# A minibinder against a Spo0E-like protein

The starting design was an 88-residue minibinder that laid its first and fourth helices against a Spo0E-like sporulation regulatory protein from Paenibacillaceae. Every structure and binding effect described here was computed, not measured.

Target sequence: MTQFDVGLVHRLADQMEGLALDIKKHVNSPNELNEDVKRMTSILNSFQTLTQASNSGTNPIAKENDVR

Starting design: SDELDAQLSDLQTRRLIADAADIAAIVLKRIGRAFEKRNGRLSRSEMEAIAQDEMDRHPYVTAHSRVRRLLDHNLSMIINIAANLAAN

The two are predicted to dock like this:
């Protein structure tokens, strides 16, 4: 049985809401706002890579986050 | 002065970036609820329709070319994530 993890989608939505609040806090702080936007892109890239790696069998993020 | 007008335009851009992030979060929530309602049977085309409908609700954000480009990129990534989850 294949289970769709809708909880992952909702957790990503919660993270995006938090990022929007951070961006609102930083509208007068361009360096911090730029970091918020980079973090948003990084989070989306990580989720996209994880879902593609599960589909394709590739683990590019696993190499960066090896167990220590 | 003209300098003040330019600075307000930059501030408008920064505020619109926050609105774009809110739109992306709303689209994610709508996709999640649609998956729950349809027992996980949601096509990529239906996800794209949700995103387009939400963008149509915010014309002042989507009319700003640089902010629109950021939003389009984020929504494309969101839909790729959701479509990959639906395929598994």
């Amino acid at each position: 049985m294949t289970q769709f993890d809708v909880g992952l989608v909702h957790r990503l939505a919660d993270q995006m809401e938090g990022l929007a609040l951070d961006i609102k806090k930083h509208v007068n702080s361009p360096n911090e706002l730029n970091e918020d936007v980079k973090r948003m892109t990084s989070i989306l890239n990580s989720f996209q890579t994880l879902t593609q790696a599960s589909n394709s069998g590739t683990n590019p993020i696993a190499k960066e986050n090896d167990v220590r | 002065s003209d300098e003040l007008d330019a600075q307000l335009s930059d501030l408008q851009t920064r505020r619109l970036i926050a609105d774009a992030a809110d739109i992306a979060a709303i689209v994610l929530k709508r996709i999640g609820r649609a998956f729950e309602k349809r027992n996980g049977r949601l096509s990529r085309s239906e996800m794209e329709a949700i995103a387009q409908d939400e963008m149509d609700r915010h014309p002042y954000v989507t009319a700003h070319s640089r902010v629109r480009r950021l939003l389009d990129h984020n929504l494309s990534m969101i839909i790729n994530i959701a479509a990959n989850l639906a395929a598994n």

On binder helix 1, R14 hydrogen-bonded to the backbone of target V27, and A18, A21, A25 and L28 lined the target helix from K24 back to L12. Binder D22 and K29 formed salt bridges with target K24 and E17, respectively. On helix 4, binder L70, N74, M77 and I81 followed the target from V37 to Q48, and binder N84 hydrogen-bonded to target T51.

## Helix 4 beside target Q48

The binder replacement N80→Y was predicted to destabilize the complex. The asparagine had rested against target Q48, and tyrosine kept that contact while also reaching target P60. The contacts did not explain why the larger ring fared worse. The starting design remained the current lead.

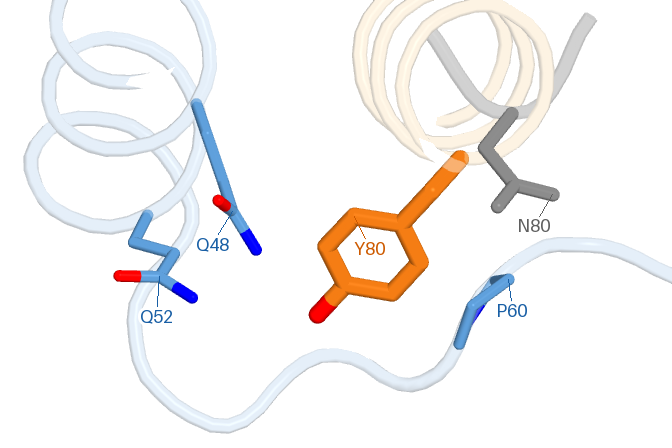
Binder N80→Y near target Q48, Q52 and P60, with the old side chain in gray, the new one in orange and target residues in blue. The close-ups each come from a single predicted structure, whose polar contacts are dashed; only those that persist from model to model count as bonds in the text.

Predicted binding was also reduced by I81→M. Isoleucine had covered target L44, F47 and Q48, whereas methionine gave up L44 and reached L12 and T51. Binder N74 and I78 picked up contacts with target M40 and L44, respectively, but the hydrogen bond from binder N84 to target T51 disappeared. The unbranched chain may have fitted this patch less precisely.

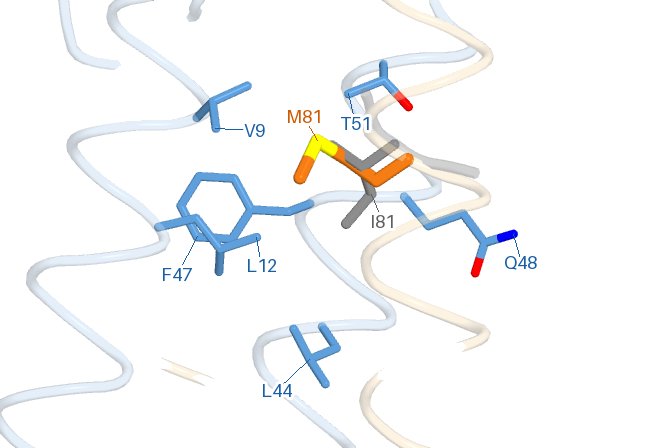
Binder I81→M among target L12, L44, F47, Q48 and T51.

## The nonpolar faces of helices 1 and 4

The A18→I mutant was predicted to bind worse than the current lead. On helix 1, the alanine methyl group had sat against target I23 and K24. The mutant could not be placed reliably, so its contacts were unknown, although a bulky branched residue could plausibly crowd such a close approach between helices.

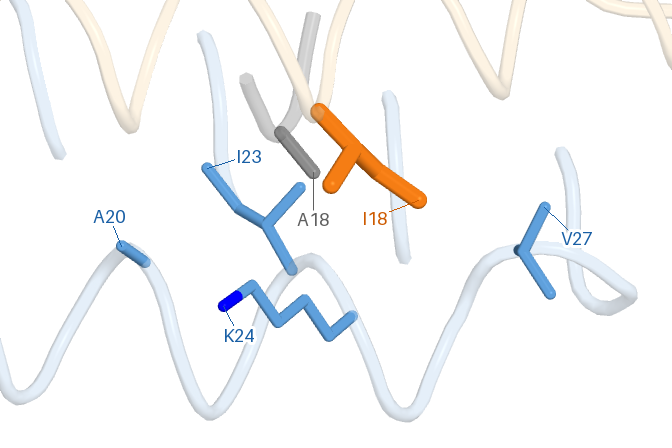
Binder A18→I beside target A20, I23, K24 and V27.

On helix 4, L70→A reduced predicted binding. Leucine had leaned on target V37, while alanine made no consistent contact with the target. The shorter side chain probably left exposed some nonpolar surface that leucine had shielded from water.

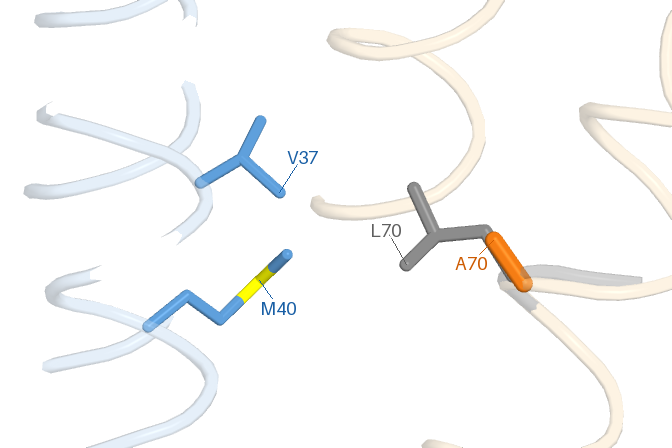
Binder L70→A near target V37 and M40.

The replacement I78→F was predicted to destabilize the complex. Isoleucine had only grazed target L44, and phenylalanine extended from helix 4 to target V9 and L12. Meanwhile, binder N84 lost its hydrogen bond to target T51, which suggested that accommodating the ring disturbed the fit farther along the helix.

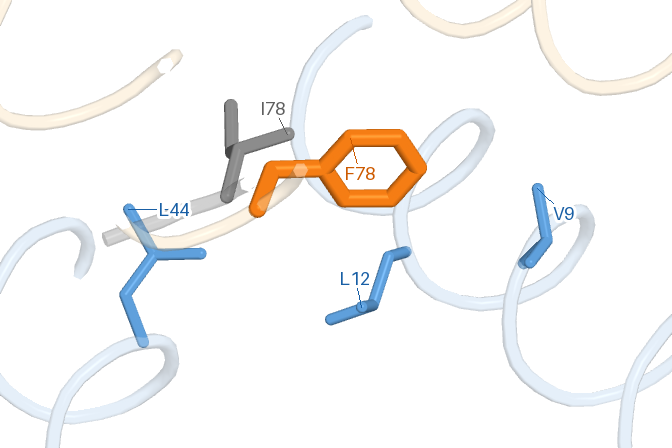
Binder I78→F with target V9, L12 and L44.

With A21→M on helix 1, the design was predicted to bind worse. Alanine had faced target A20, but methionine stretched to target I23 and M40 instead. Binder I78 gained a contact with target M16, and binder I17 came away from target I23. Opposing alanines let helices approach closely, and the longer chain may have upset that arrangement.

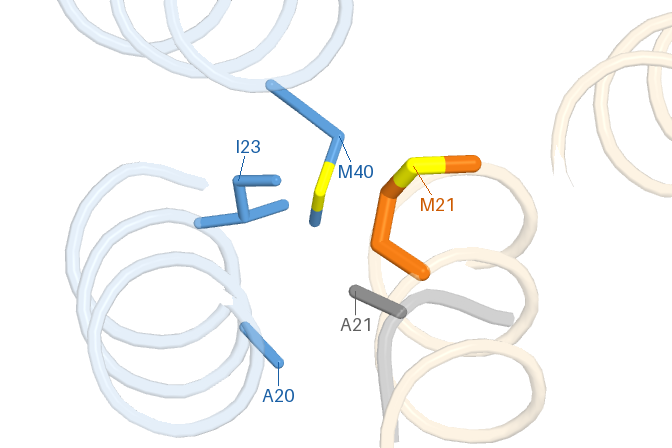
Binder A21→M with target A20, I23 and M40.

Back on helix 4, I81→L reduced predicted binding. Leucine retained target F47 and Q48 but released L44, and the bond between binder N84 and target T51 was lost. New contacts from binder F35 to target V6 and binder N74 to target M40 apparently did not compensate. Methionine had caused the same losses, so isoleucine's branching close to the backbone seemed to matter beyond hydrophobicity alone.

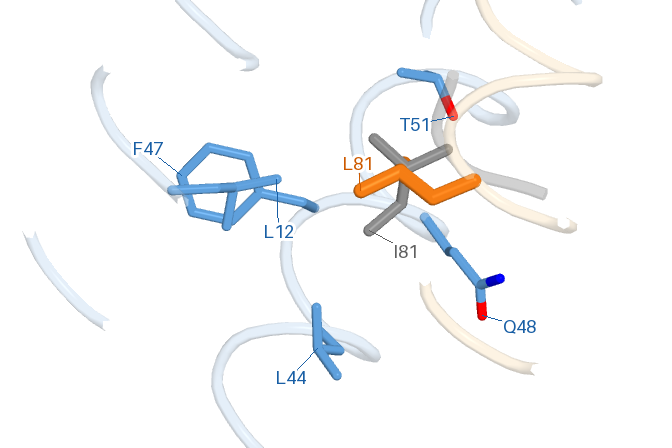
Binder I81→L among target L12, L44, F47, Q48 and T51.

## Helix 1 at the target's V27 loop

The R14→Y mutant was predicted to bind worse. Arginine had donated a hydrogen bond to the backbone of target V27 while lying against V27 and L33. No dependable arrangement emerged for the mutant, so it could only be inferred that a rigid ring substituted poorly for a long, flexible hydrogen-bond donor.

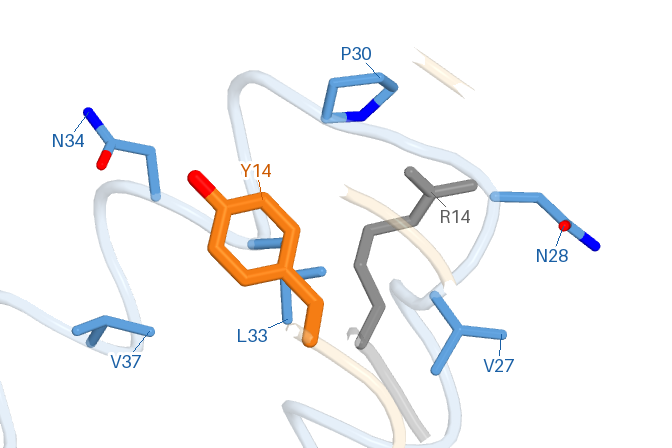
Binder R14→Y near target V27, N28, P30 and L33.

At the same position, R14→L was predicted to destabilize the complex severely. This mutant's placement was also too uncertain to assign contacts. A leucine side chain cannot hydrogen-bond to the target backbone as arginine did, although that alone did not account for the size of the drop. The starting design was still the current lead.

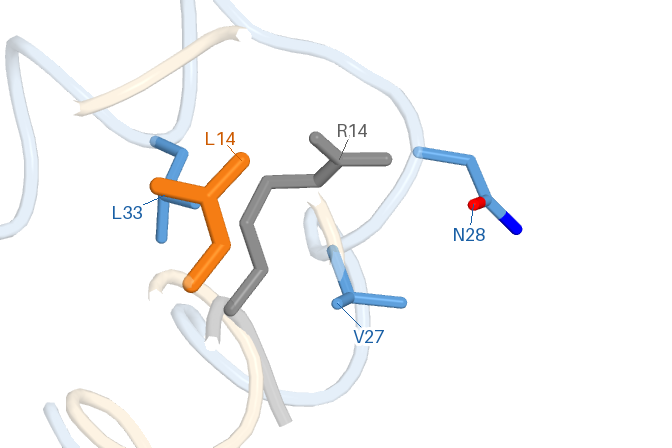
Binder R14→L near target V27, N28 and L33.

## The middle and ends of the interface

Predicted binding was greatly improved by M77→L on helix 4. Leucine touched the same target residues as methionine, L44 and N45. Nearby, binder N74 gained a hydrogen bond to target T41 and binder I78 settled against target L44, while binder I17 lost target I23. A less flexible hydrophobic side chain may have seated the helix more firmly. This mutant became the current lead, and L77 was carried forward.

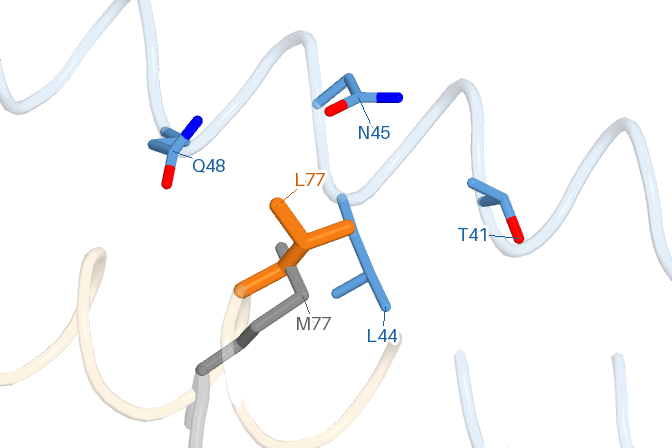
Binder M77→L beside target T41, L44, N45 and Q48.

Added to that lead, L85→W gave a mutant predicted to bind far worse. In this background, leucine had contacted only target T51. Tryptophan kept T51 and added target F4, L8 and V9, but binder L77 lost target N45. The bulky indole may have shifted helix 4, though the contacts did not fully explain so large a penalty.

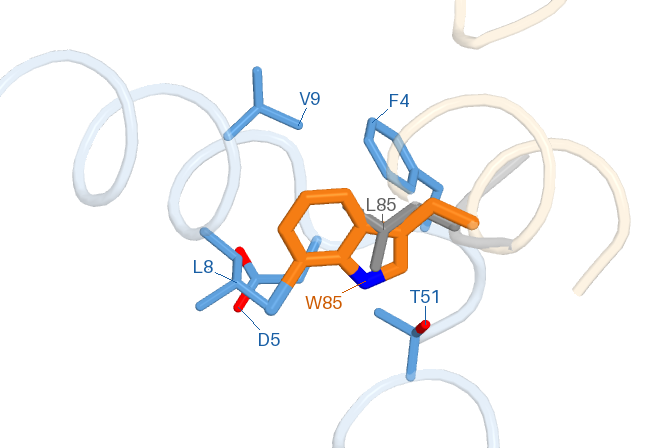
Binder L85→W with target F4, L8, V9 and T51.

At the opposite end of the interface, R14→A reduced predicted binding. In the current lead, arginine had lain against target V27, P30 and L33 and bonded to the V27 backbone. Alanine kept only a nonpolar contact with V27, and binder I17 lost target L33. Together with tyrosine and leucine, this suggested that the loop was best served by arginine's combination of reach and hydrogen bonding.

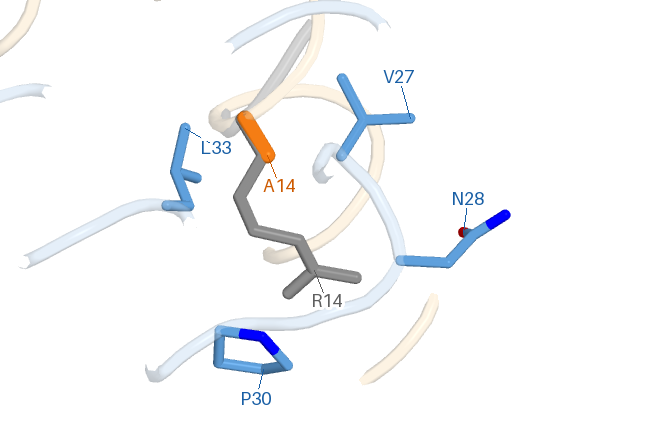
Binder R14→A near target V27, N28, P30 and L33.

## Around target M16 and L44

The helix 4 replacement N74→W was predicted to stabilize the complex. Asparagine had hydrogen-bonded to target T41 and touched L44. Tryptophan preserved both interactions and also covered target V37 and M40. Binder L28 gained target M16, and binder I78 moved from target L44 to M16. The indole probably suited this site because it pairs a hydrogen-bond donor with a broad nonpolar face. W74 joined L77 in the current lead.

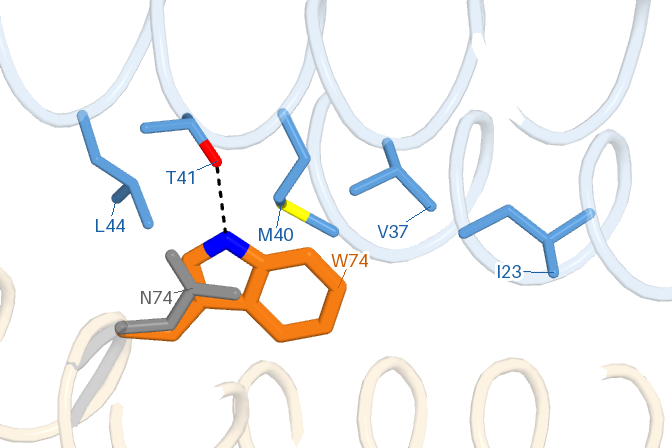
Binder N74→W among target V37, M40, T41 and L44.

On helix 1, L28→V left predicted binding essentially unchanged. Valine held on to target L12, A13 and M16 but fell short of V9, which binder F35 now touched. Contacts from binder K29 to target A13 and binder L77 to target N45 also lapsed. The smaller hydrophobic residue apparently covered enough of the patch, but it offered no clear gain, and L28 was kept.

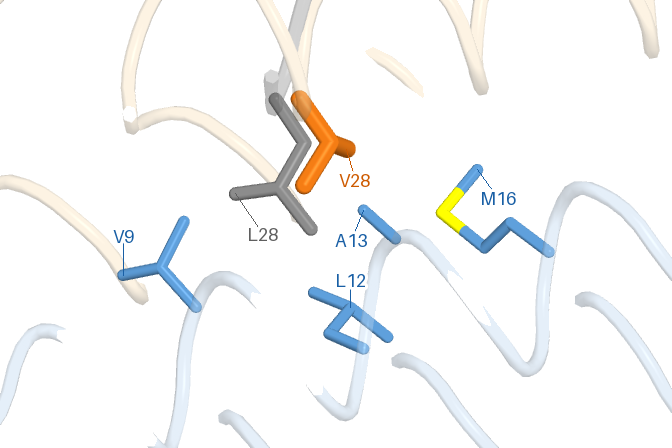
Binder L28→V facing target V9, L12, A13 and M16.

The L77→F mutant was predicted to bind about as well as the current lead. Phenylalanine maintained leucine's contacts with target L44 and N45 and extended to Q48. The site seemed to have room for a ring, and both residues are hydrophobic and less flexible than the original methionine. Leucine stayed in place.

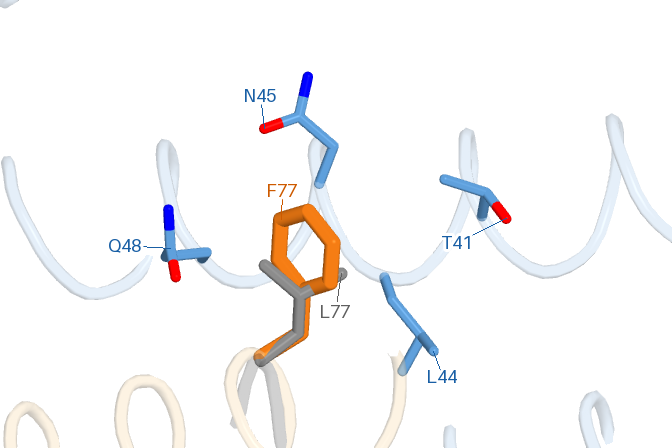
Binder L77→F beside target T41, L44, N45 and Q48.

The replacement L77→E was predicted to destabilize the complex. Glutamate still touched target L44 but not N45, and binder N80 lost both its packing and its hydrogen bond with target Q48. Partly burying a carboxylate beside a nonpolar side chain probably cost favorable interactions with water. The replacement was not kept.

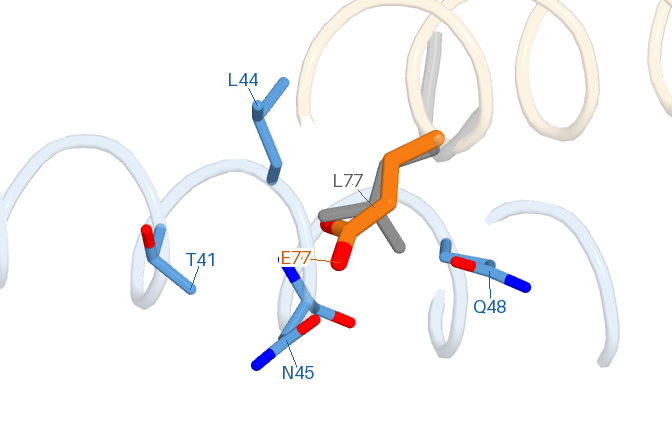
Binder L77→E beside target T41, L44, N45 and Q48.

## The whole interface

The best design carried M77→L and N74→W. It was predicted to bind far better than the starting design, and its interface was modelled with confidence.

Final design: SDELDAQLSDLQTRRLIADAADIAAIVLKRIGRAFEKRNGRLSRSEMEAIAQDEMDRHPYVTAHSRVRRLLDHWLSLIINIAANLAAN

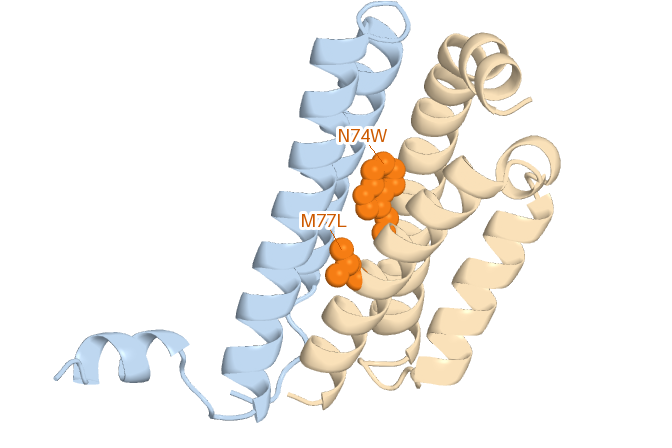
The final complex, with the target in pale blue, the binder in pale orange and the side chains from N74→W and M77→L as orange spheres.

On binder helix 4, the predictions favored a hydrophobic ridge across target V37, M40, L44 and F47. That meant leucine over alanine at 70, tryptophan at 74 to combine packing with a hydrogen bond to target T41, and leucine or phenylalanine at 77. At 81, isoleucine was preferred to leucine or methionine.

On binder helix 1, they favored arginine at 14 against the target's V27 loop, small alanines at 18 and 21, and either leucine or valine at 28. The salt bridges from binder D22 and K29 persisted, but their contribution was not tested.

The predictions argued against methionine or a negative charge at binder position 77, and against the aromatic residues tried at 78, 80 and 85, even though those rings touched more of the target. Every mutant that lost the hydrogen bond from binder N84 to target T51 was also predicted to bind worse. Added bulk was favored only at binder position 74, where it covered more nonpolar surface while preserving the existing hydrogen bond.